The target is a sugar-specific transcriptional regulator of the TrmB family from Bdellovibrionota, and the binder is a nanobody.

Target sequence: MDNNRPSWTFFSNHGHIYFLLAANEDITAREIAMRVGITERAVLGIIQDLNEAGYIIKKKVGRANRYSIISDKTLRHPLESNVLLKDLVDLISKGKEN
Starting nanobody, numbered sequentially from its first residue: QVQLVESGGGLVQAGGSLRLSCAASGRTSSTSTMGWFRQAPGKERDIVAAIWWRRGSTYYADSVKGRFTISRDNAKNTVYLQMNSLKPEDTAVYYCNADEYDSDGYDISDSWGQGTQVTVSS

This is the structural model for those sequences.
Amino acid sequence: MDNNRPSWTFFSNHGHIYFLLAANEDITAREIAMRVGITERAVLGIIQDLNEAGYIIKKKVGRANRYSIISDKTLRHPLESNVLLKDLVDLISKGKEN
Amino acid sequence: QVQLVESGGGLVQAGGSLRLSCAASGRTSSTSTMGWFRQAPGKERDIVAAIWWRRGSTYYADSVKGRFTISRDNAKNTVYLQMNSLKPEDTAVYYCNADEYDSDGYDISDSWGQGTQVTVSS
Repeated sequence: MDNNRPSWTFFSNHGHIYFLLAANEDITAREIAMRVGITERAVLGIIQDLNEAGYIIKKKVGRANRYSIISDKTLRHPLESNVLLKDLVDLISKGKEN
Repeated sequence: QVQLVESGGGLVQAGGSLRLSCAASGRTSSTSTMGWFRQAPGKERDIVAAIWWRRGSTYYADSVKGRFTISRDNAKNTVYLQMNSLKPEDTAVYYCNADEYDSDGYDISDSWGQGTQVTVSS
């Protein structure tokens, strides 16, 4: 695939997609797939996981579905379950300004 | 494929109440969420409230929090929207929606009712 791609990242693709949706509610599954480097099919599966677990909600339906994050929940793993997603999203957003 | 039948819409004065019902037939264990969207003329279809079927947790748009309550009856495969303290800006066509995932778990299938008109007179 891409020789410049790191062999691993700190966040799963669930995390990458969650942060993309937090930054742009209008982002499409196709654009997500291109930016994350996975198939659209894989993106839809992750959206299913996030929605089923209550981390995103379908907020508007028009030409395409738009999703909003639900950030008043904590991270899932017991090691980090005291961390609010809102705070993590805020940190990621500040980094993008730089 | 789930089929959705809405009822309970109508005309009501501001401050009044209505209860919408959405009967689902053909619902399976693949149903993730059910809920209500509304569409006023010239606007997109916006979420009003949703319930995660397995978890039972709920979501409400800010504009309806404290006034609307979503609930379910699992035995009847029915979702309800109790709408209290209605305002003229709540006037819209209300649509029932269900999200279904296929057996592979990566395709999302939306099901929609035909909609029920709610009109709130001032």

Structures and binding effects alike are computed, not measured, and may be mistaken.

The mutant p.Arg55Lys + p.Tyr101Arg was predicted to be beneficial, and both replacements were carried forward into the parent, the name used here for the best design so far. Arg55, in CDR2, had bonded to the backbone of the target's Glu52 and rested against Ala53, with the target's Arg76, also positive, nearby. Lys55 kept no lasting contact. Tyr101, in CDR3, had lain against the target's Gln48 and hydrogen-bonded to Asn51. Arg101 still covered Gln48 and formed salt bridges with the target's Asp49 and Glu52, although the binder's Arg54 lost its own salt bridge with Glu52. A positive side chain facing two acids probably suits this patch, but the two replacements were not tested apart.

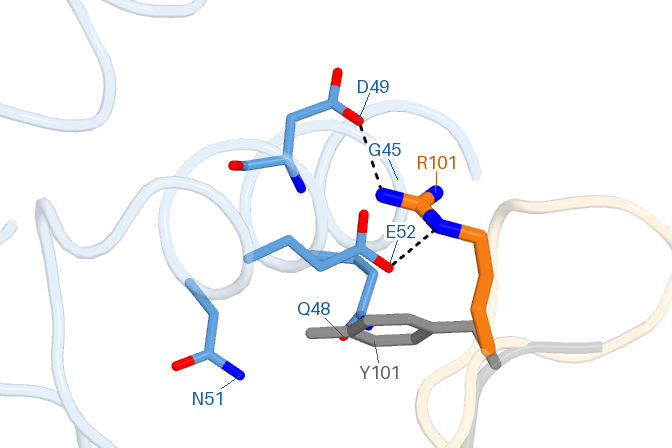
Close-up of p.Tyr101Arg, with the old side chain in gray, the new one in orange and the target's Gly45, Gln48, Asp49, Asn51 and Glu52 in blue. Each close-up shows one of several predicted models, with close polar atoms joined by dashes; the description keeps to bonds found in a majority of the models.

For the CDR3 mutant p.Arg101Asn + p.Gly105Ile, predicted binding was reduced, and the parent stayed as it was. Asn101 still lay against the target's Gln48 and hydrogen-bonded to Gln48 and Glu52, but the salt bridges with Asp49 and Glu52 were gone. Neither Gly105 nor Ile105 held a lasting contact. The likely cost is the lost positive charge, since a neutral amide can hydrogen-bond to an acid but cannot balance its charge. A contribution from Ile105 cannot be excluded.

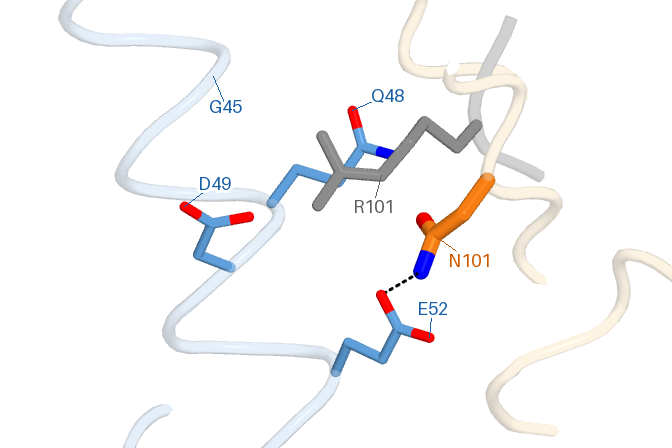
Close-up of p.Arg101Asn, with the target's Gly45, Gln48, Asp49 and Glu52.

Computed binding went down sharply in p.Asp104Asn + p.Asp107Leu, which was not kept. In the parent, both CDR3 aspartates formed salt bridges with the target's Arg41. The replacements removed both negative charges, one for a neutral amide and the other for a nonpolar side chain. The mutant complex could not be modelled reliably, so its new contacts are unknown. Losing the charge partners of Arg41 is a plausible cause, though the shares of positions 104 and 107 remain unresolved.

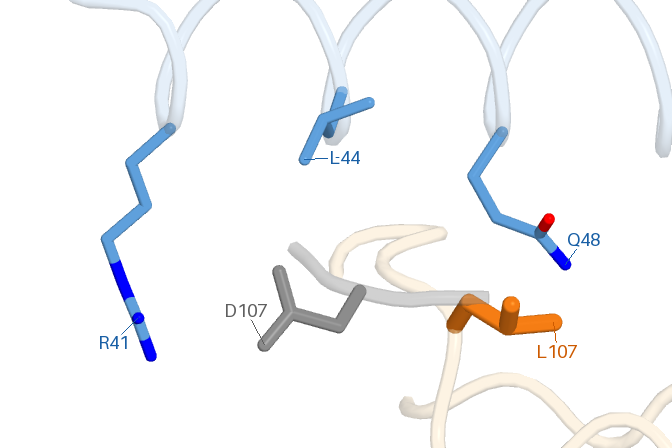
Close-up of p.Asp107Leu, with the variant laid onto the parent's pose and the target's Arg41, Leu44 and Gln48 shown.

Predicted binding was essentially unchanged by p.Tyr106Glu, and the parent kept its tyrosine. Tyr106, in CDR3, had rested against the target's Arg41 and Gly45; Glu106 formed a salt bridge with Arg41 instead. Elsewhere, the binder's Thr33 gained a hydrogen bond to the target's Asn51, while Tyr59 lost its contact with Ile70. The new charge pairing may have roughly offset the lost aromatic contact, because Arg41 can accommodate either kind of partner.

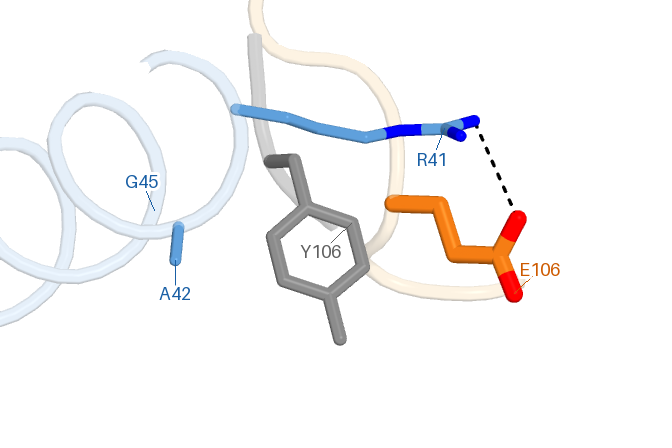
Close-up of p.Tyr106Glu, with the target's Arg41, Ala42 and Gly45.

The next mutant, p.Ser109Phe + p.Asp110Ser, showed improved predicted binding, and both CDR3 replacements joined the parent. Neither Ser109 nor Phe109 made a lasting contact with the target. Asp110 had formed a salt bridge with the target's Lys58 and a hydrogen bond to Asn65; Ser110 kept only a hydrogen bond to Lys58. On paper the interface therefore lost contacts, and those listed do not explain the gain. Nor can it be assigned to one replacement. The result does suggest that a negative charge at position 110 is dispensable in this setting.

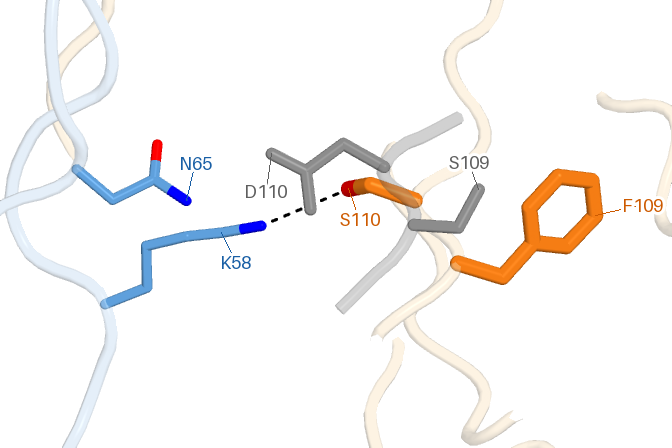
Close-up of p.Ser109Phe and p.Asp110Ser, with the target's Lys58 and Asn65.

With p.Ser32Leu + p.Lys55Phe, computed binding went down, so neither replacement was retained. Ser32, in CDR1, had lain against the target's Glu52, and Leu32 did the same. Lys55, in CDR2, had sat near the target's Lys73, a like charge; Phe55 escaped that but only grazed Glu52 and Ala53. One possible reason is that both new side chains are nonpolar yet were offered an acidic residue to cover. The pair does not show which replacement did more harm.

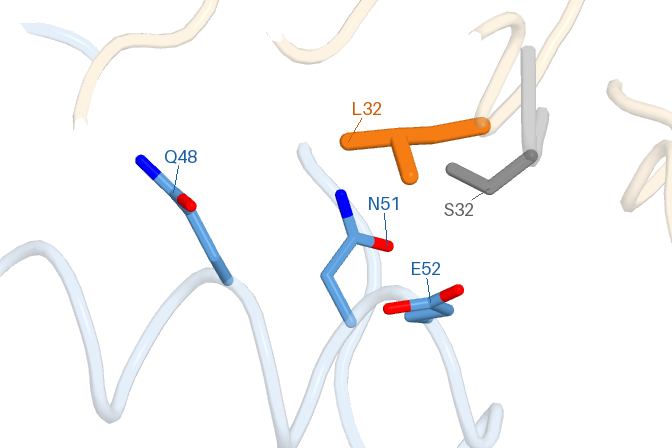
Close-up of p.Ser32Leu, with the target's Gln48, Asn51 and Glu52.

The CDR3 mutant p.Asn97Ala + p.Ile108Gln was predicted to be strongly deleterious, and the parent was unchanged. Asn97 had hydrogen-bonded to the target's Lys58, which alanine's side chain cannot do. Ile108 had rested against the target's Gln48, and glutamine exchanged that nonpolar surface for a polar one. No trustworthy model of the mutant complex emerged. Loss of the polar partner for Lys58 may have contributed, but the effect of position 108 was not separated from it.

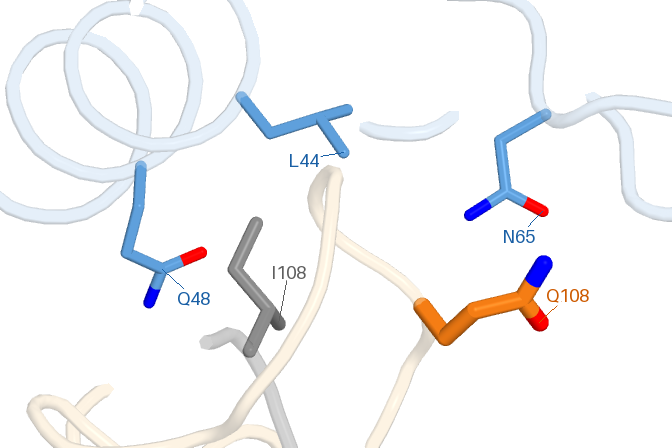
Close-up of p.Ile108Gln, with the variant laid onto the parent's pose and the target's Leu44, Gln48 and Asn65 shown.

A large fall in computed binding followed p.Tyr59Leu + p.Tyr106Glu, and both tyrosines stayed in the parent. Tyr59, in CDR2, had covered the target's Ile57 and Ile70, while Tyr106 had lain against Arg41. The mutant's placement on the target was too uncertain to describe. Because p.Tyr106Glu alone had been close to neutral in an earlier parent, suspicion falls on Tyr59, whose broad aromatic ring leucine does not replace. That remains tentative, as p.Tyr59Leu was not tested alone.

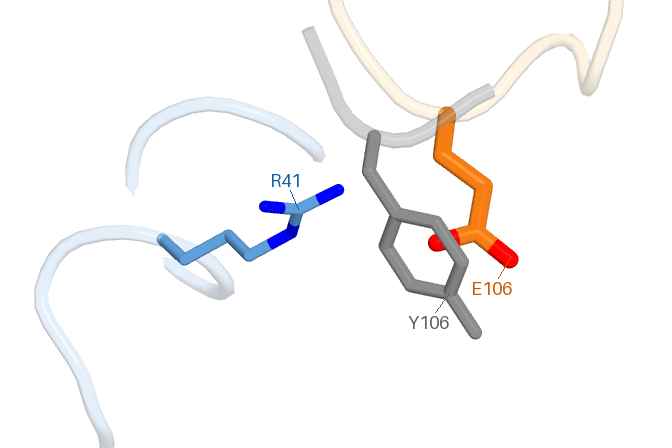
Close-up of p.Tyr106Glu, with the variant laid onto the parent's pose and the target's Arg41 shown.

Replacing a CDR1 residue in p.Thr33Ile improved predicted binding, and Ile33 was carried forward. Thr33 had only brushed the target's Asn51; Ile33 touched Asn51 and Ile57, both lightly. Around it, the binder's Trp52 gained a hydrogen bond to the backbone of Glu52, and Arg101 gained one to the backbone of Gly45. Tyr59 lost its contact with Ile70, and Ser110 its hydrogen bond to Lys58. The larger nonpolar side chain probably suits the neighborhood of Ile57, although its direct contacts are slight.

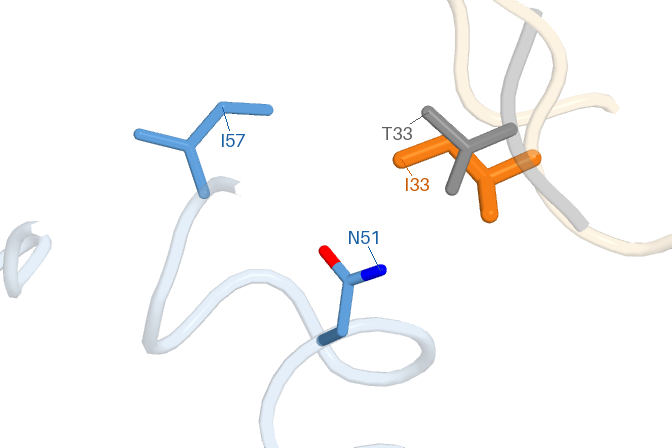
Close-up of p.Thr33Ile, with the target's Asn51 and Ile57.

The single replacement p.Arg101Ala sent computed binding down by a wide margin and was rejected. Arg101 had hydrogen-bonded to the backbone of the target's Gly45, covered Gln48 and formed salt bridges with Asp49 and Glu52. Ala101 merely skimmed Gln48 and Glu52. The binder's Ile33 settled against Asn51 and Ser110 regained its hydrogen bond to Lys58, but Glu44 lost contact with Gly62 and Trp52 lost its bond to the Glu52 backbone. With no other replacement present, the fall points to the long, charged side chain itself.

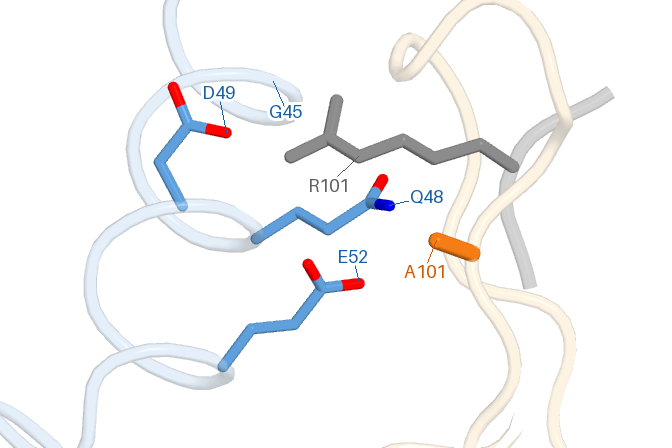
Close-up of p.Arg101Ala, with the target's Gly45, Gln48, Asp49 and Glu52.

Predicted binding was greatly reduced in p.Asp99Gln + p.Tyr106Gln, and the parent kept both original CDR3 residues. Asp99 had formed a salt bridge with the target's Lys58. Gln99 lay against Lys58, hydrogen-bonded to its backbone and to Asn51, yet could not supply the negative charge. Gln106 left Arg41 and only grazed Leu44 and Gln48. The nanobody also settled differently: its Phe37 moved from Lys58 and Val61 to Ile57, and Glu44 lost Gly62, while Ile33 gained Asn51 and Asp46 gained a salt bridge with Lys59. Loss of charge pairing at Lys58 is a reasonable suspect, but the two replacements remain entangled.

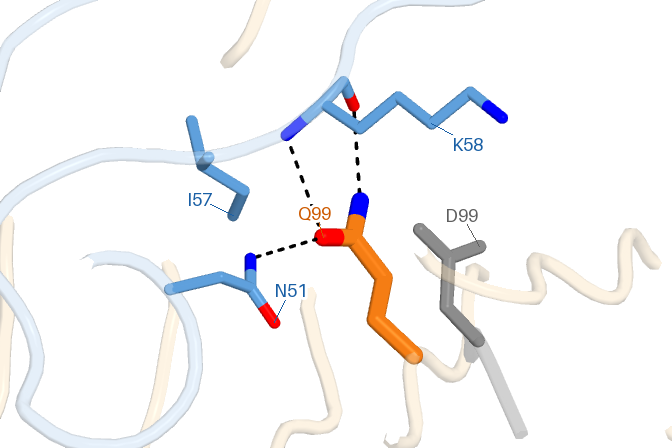
Close-up of p.Asp99Gln, with the old binder laid onto the new pose and the target's Asn51, Ile57 and Lys58 shown.

The mutant p.Ser32Gly + p.Asp107Tyr was predicted to be highly deleterious, leaving the parent as before. Ser32, in CDR1, had made only slight contact with the target's Glu52, and glycine removed its side chain altogether. Asp107, in CDR3, had formed a salt bridge with Arg41, for which tyrosine offers an aromatic ring but no negative charge. The modelled arrangement was too doubtful to supply new contacts. The missing charge at 107 may be the larger loss, though this pair cannot prove it.

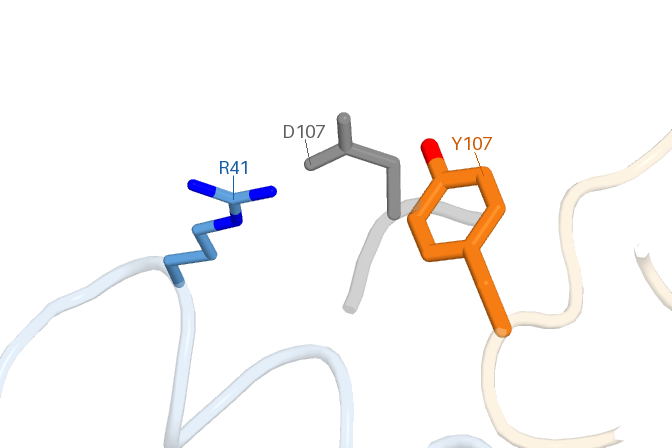
Close-up of p.Asp107Tyr, with the variant laid onto the parent's pose and the target's Arg41 shown.

For p.Arg101Val + p.Ile108Thr, also in CDR3, computed binding dropped heavily, and neither replacement was kept. Val101 still rested against the target's Gln48 but lost the salt bridges with Asp49 and Glu52 and the bond to the Gly45 backbone. Ile108 had covered Gln48; Thr108 held no lasting contact. The binding pose changed as well, costing Asn97 its hydrogen bond to Lys58, Asp107 its salt bridge with Arg41 and Glu44 its contact with Gly62, while Tyr59 gained Ile70. An uncharged side chain at 101 again left the acids unpaired, which probably hurt, with an unknown share due to Thr108.

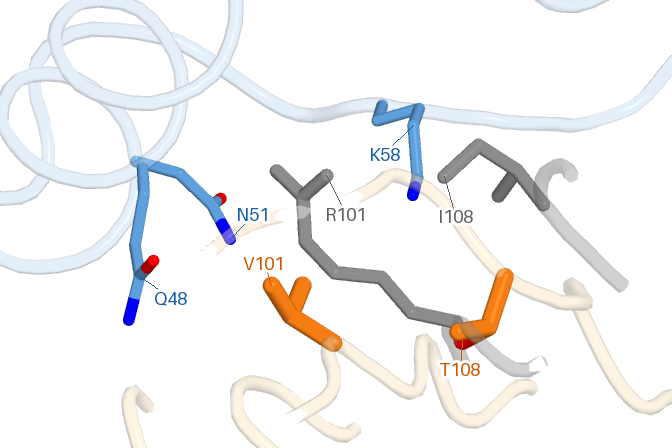
Close-up of p.Arg101Val and p.Ile108Thr, with the old binder laid onto the new pose and the target's Gln48, Asn51 and Lys58 shown.

The mutant p.Ile33Asn + p.Asn97Tyr had reduced predicted binding and was set aside. Asn33 gained a hydrogen bond to the target's Asn51 but gave up the light contact with Ile57. Tyr97 lost the hydrogen bond to Lys58 and just touched Ile57. Nearby, Trp52 lost its contacts with Glu52, and Glu44 lost Gly62; Phe37 and Asp46 came to rest against Lys60, and Tyr59 against Ile70. The gained bond evidently did not make up for the other changes, perhaps because Lys58 lost a polar partner.

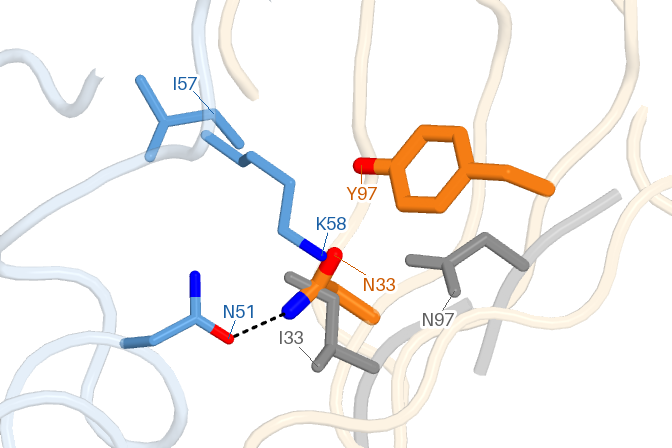
Close-up of p.Ile33Asn and p.Asn97Tyr, with the target's Asn51, Ile57 and Lys58.

Alone, p.Asn97Ser caused a severe loss of predicted binding, and Asn97 stayed. It had hydrogen-bonded to the target's Lys58. Serine is polar too, but smaller, and may not reach the lysine as well. The mutant complex was not modelled dependably, so that explanation cannot be checked against new contacts.

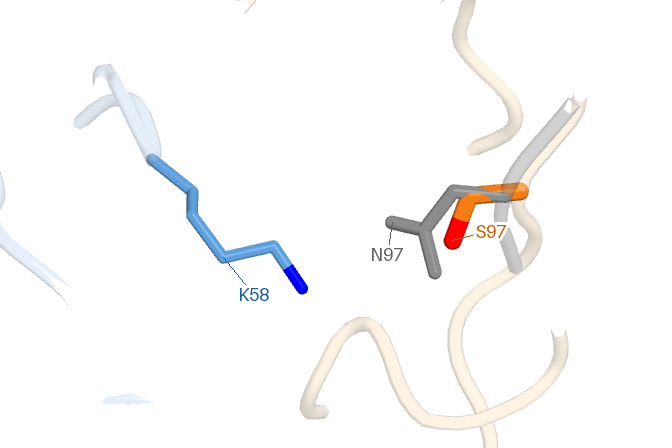
Close-up of p.Asn97Ser, with the variant laid onto the parent's pose and the target's Lys58 shown.

In p.Ile33Asn + p.Asp107Asn, computed binding again fell far below the parent's, and both replacements were discarded. Ile33 had lightly touched the target's Asn51 and Ile57, while Asp107 had formed a salt bridge with Arg41. Asparagine is close to aspartate in size but lacks its charge, so the loss of that pairing is a likely contributor. The uncertain model and the accompanying change at 33 prevent a firmer assignment.

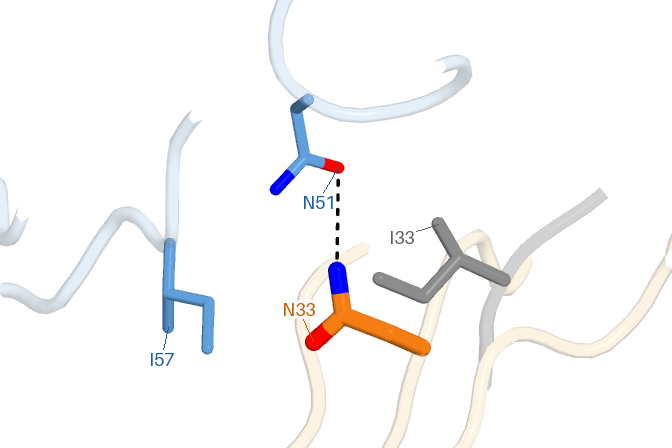
Close-up of p.Ile33Asn, with the target's Asn51 and Ile57.

The best design overall was therefore the parent carrying p.Thr33Ile + p.Arg55Lys + p.Tyr101Arg + p.Ser109Phe + p.Asp110Ser. It was predicted to bind far better than the starting nanobody, with moderate confidence in its modelled interface.

Final nanobody sequence: QVQLVESGGGLVQAGGSLRLSCAASGRTSSTSIMGWFRQAPGKERDIVAAIWWRKGSTYYADSVKGRFTISRDNAKNTVYLQMNSLKPEDTAVYYCNADERDSDGYDIFSSWGQGTQVTVSS

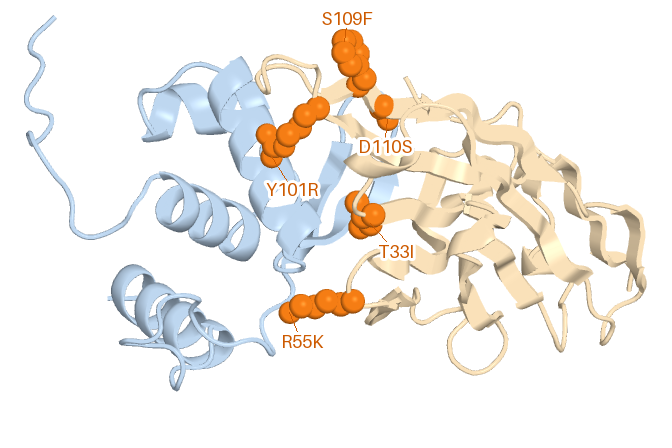
The whole final complex, with the target in pale blue, the nanobody in pale orange and the side chains that differ from the start as orange spheres.

For this target, the predictions favor a binder that matches charge on both sides of the interface. Position 101 has the clearest case: a long, positive arginine facing the target's Asp49 and Glu52, with asparagine, alanine and valine all predicted to be worse. Position 97 favors asparagine beside Lys58; serine failed alone, and alanine and tyrosine failed in pairs.

The target's basic residues call for acids. Asp107 opposite Arg41 looks important, since leucine, tyrosine and asparagine each accompanied a large predicted loss, though always with a second replacement. Asp99 opposite Lys58 deserves the same caution, having been changed only once, in a pair. Not every acid matters equally: Ser110 was accepted together with Phe109, for reasons the contacts leave open.

Nonpolar side chains are favored where they have a suitable surface. Isoleucine at 33 helped on its own, and the predictions support keeping Tyr59 near Ile57 and Ile108 against Gln48, although the evidence for both comes from paired changes. Position 106 is more forgiving, as glutamate alone roughly matched tyrosine. The framework contacts, including Glu44 with Arg66, Asp46 with Lys60, and Phe37 and Trp112 against Val61, were never varied, so keeping them is prudent rather than proven.

What the predictions advise against is removing the charge at 101 or 107, shortening Asn97, or judging a replacement by its hydrogen bonds alone: several mutants gained such bonds and were still predicted to bind less well.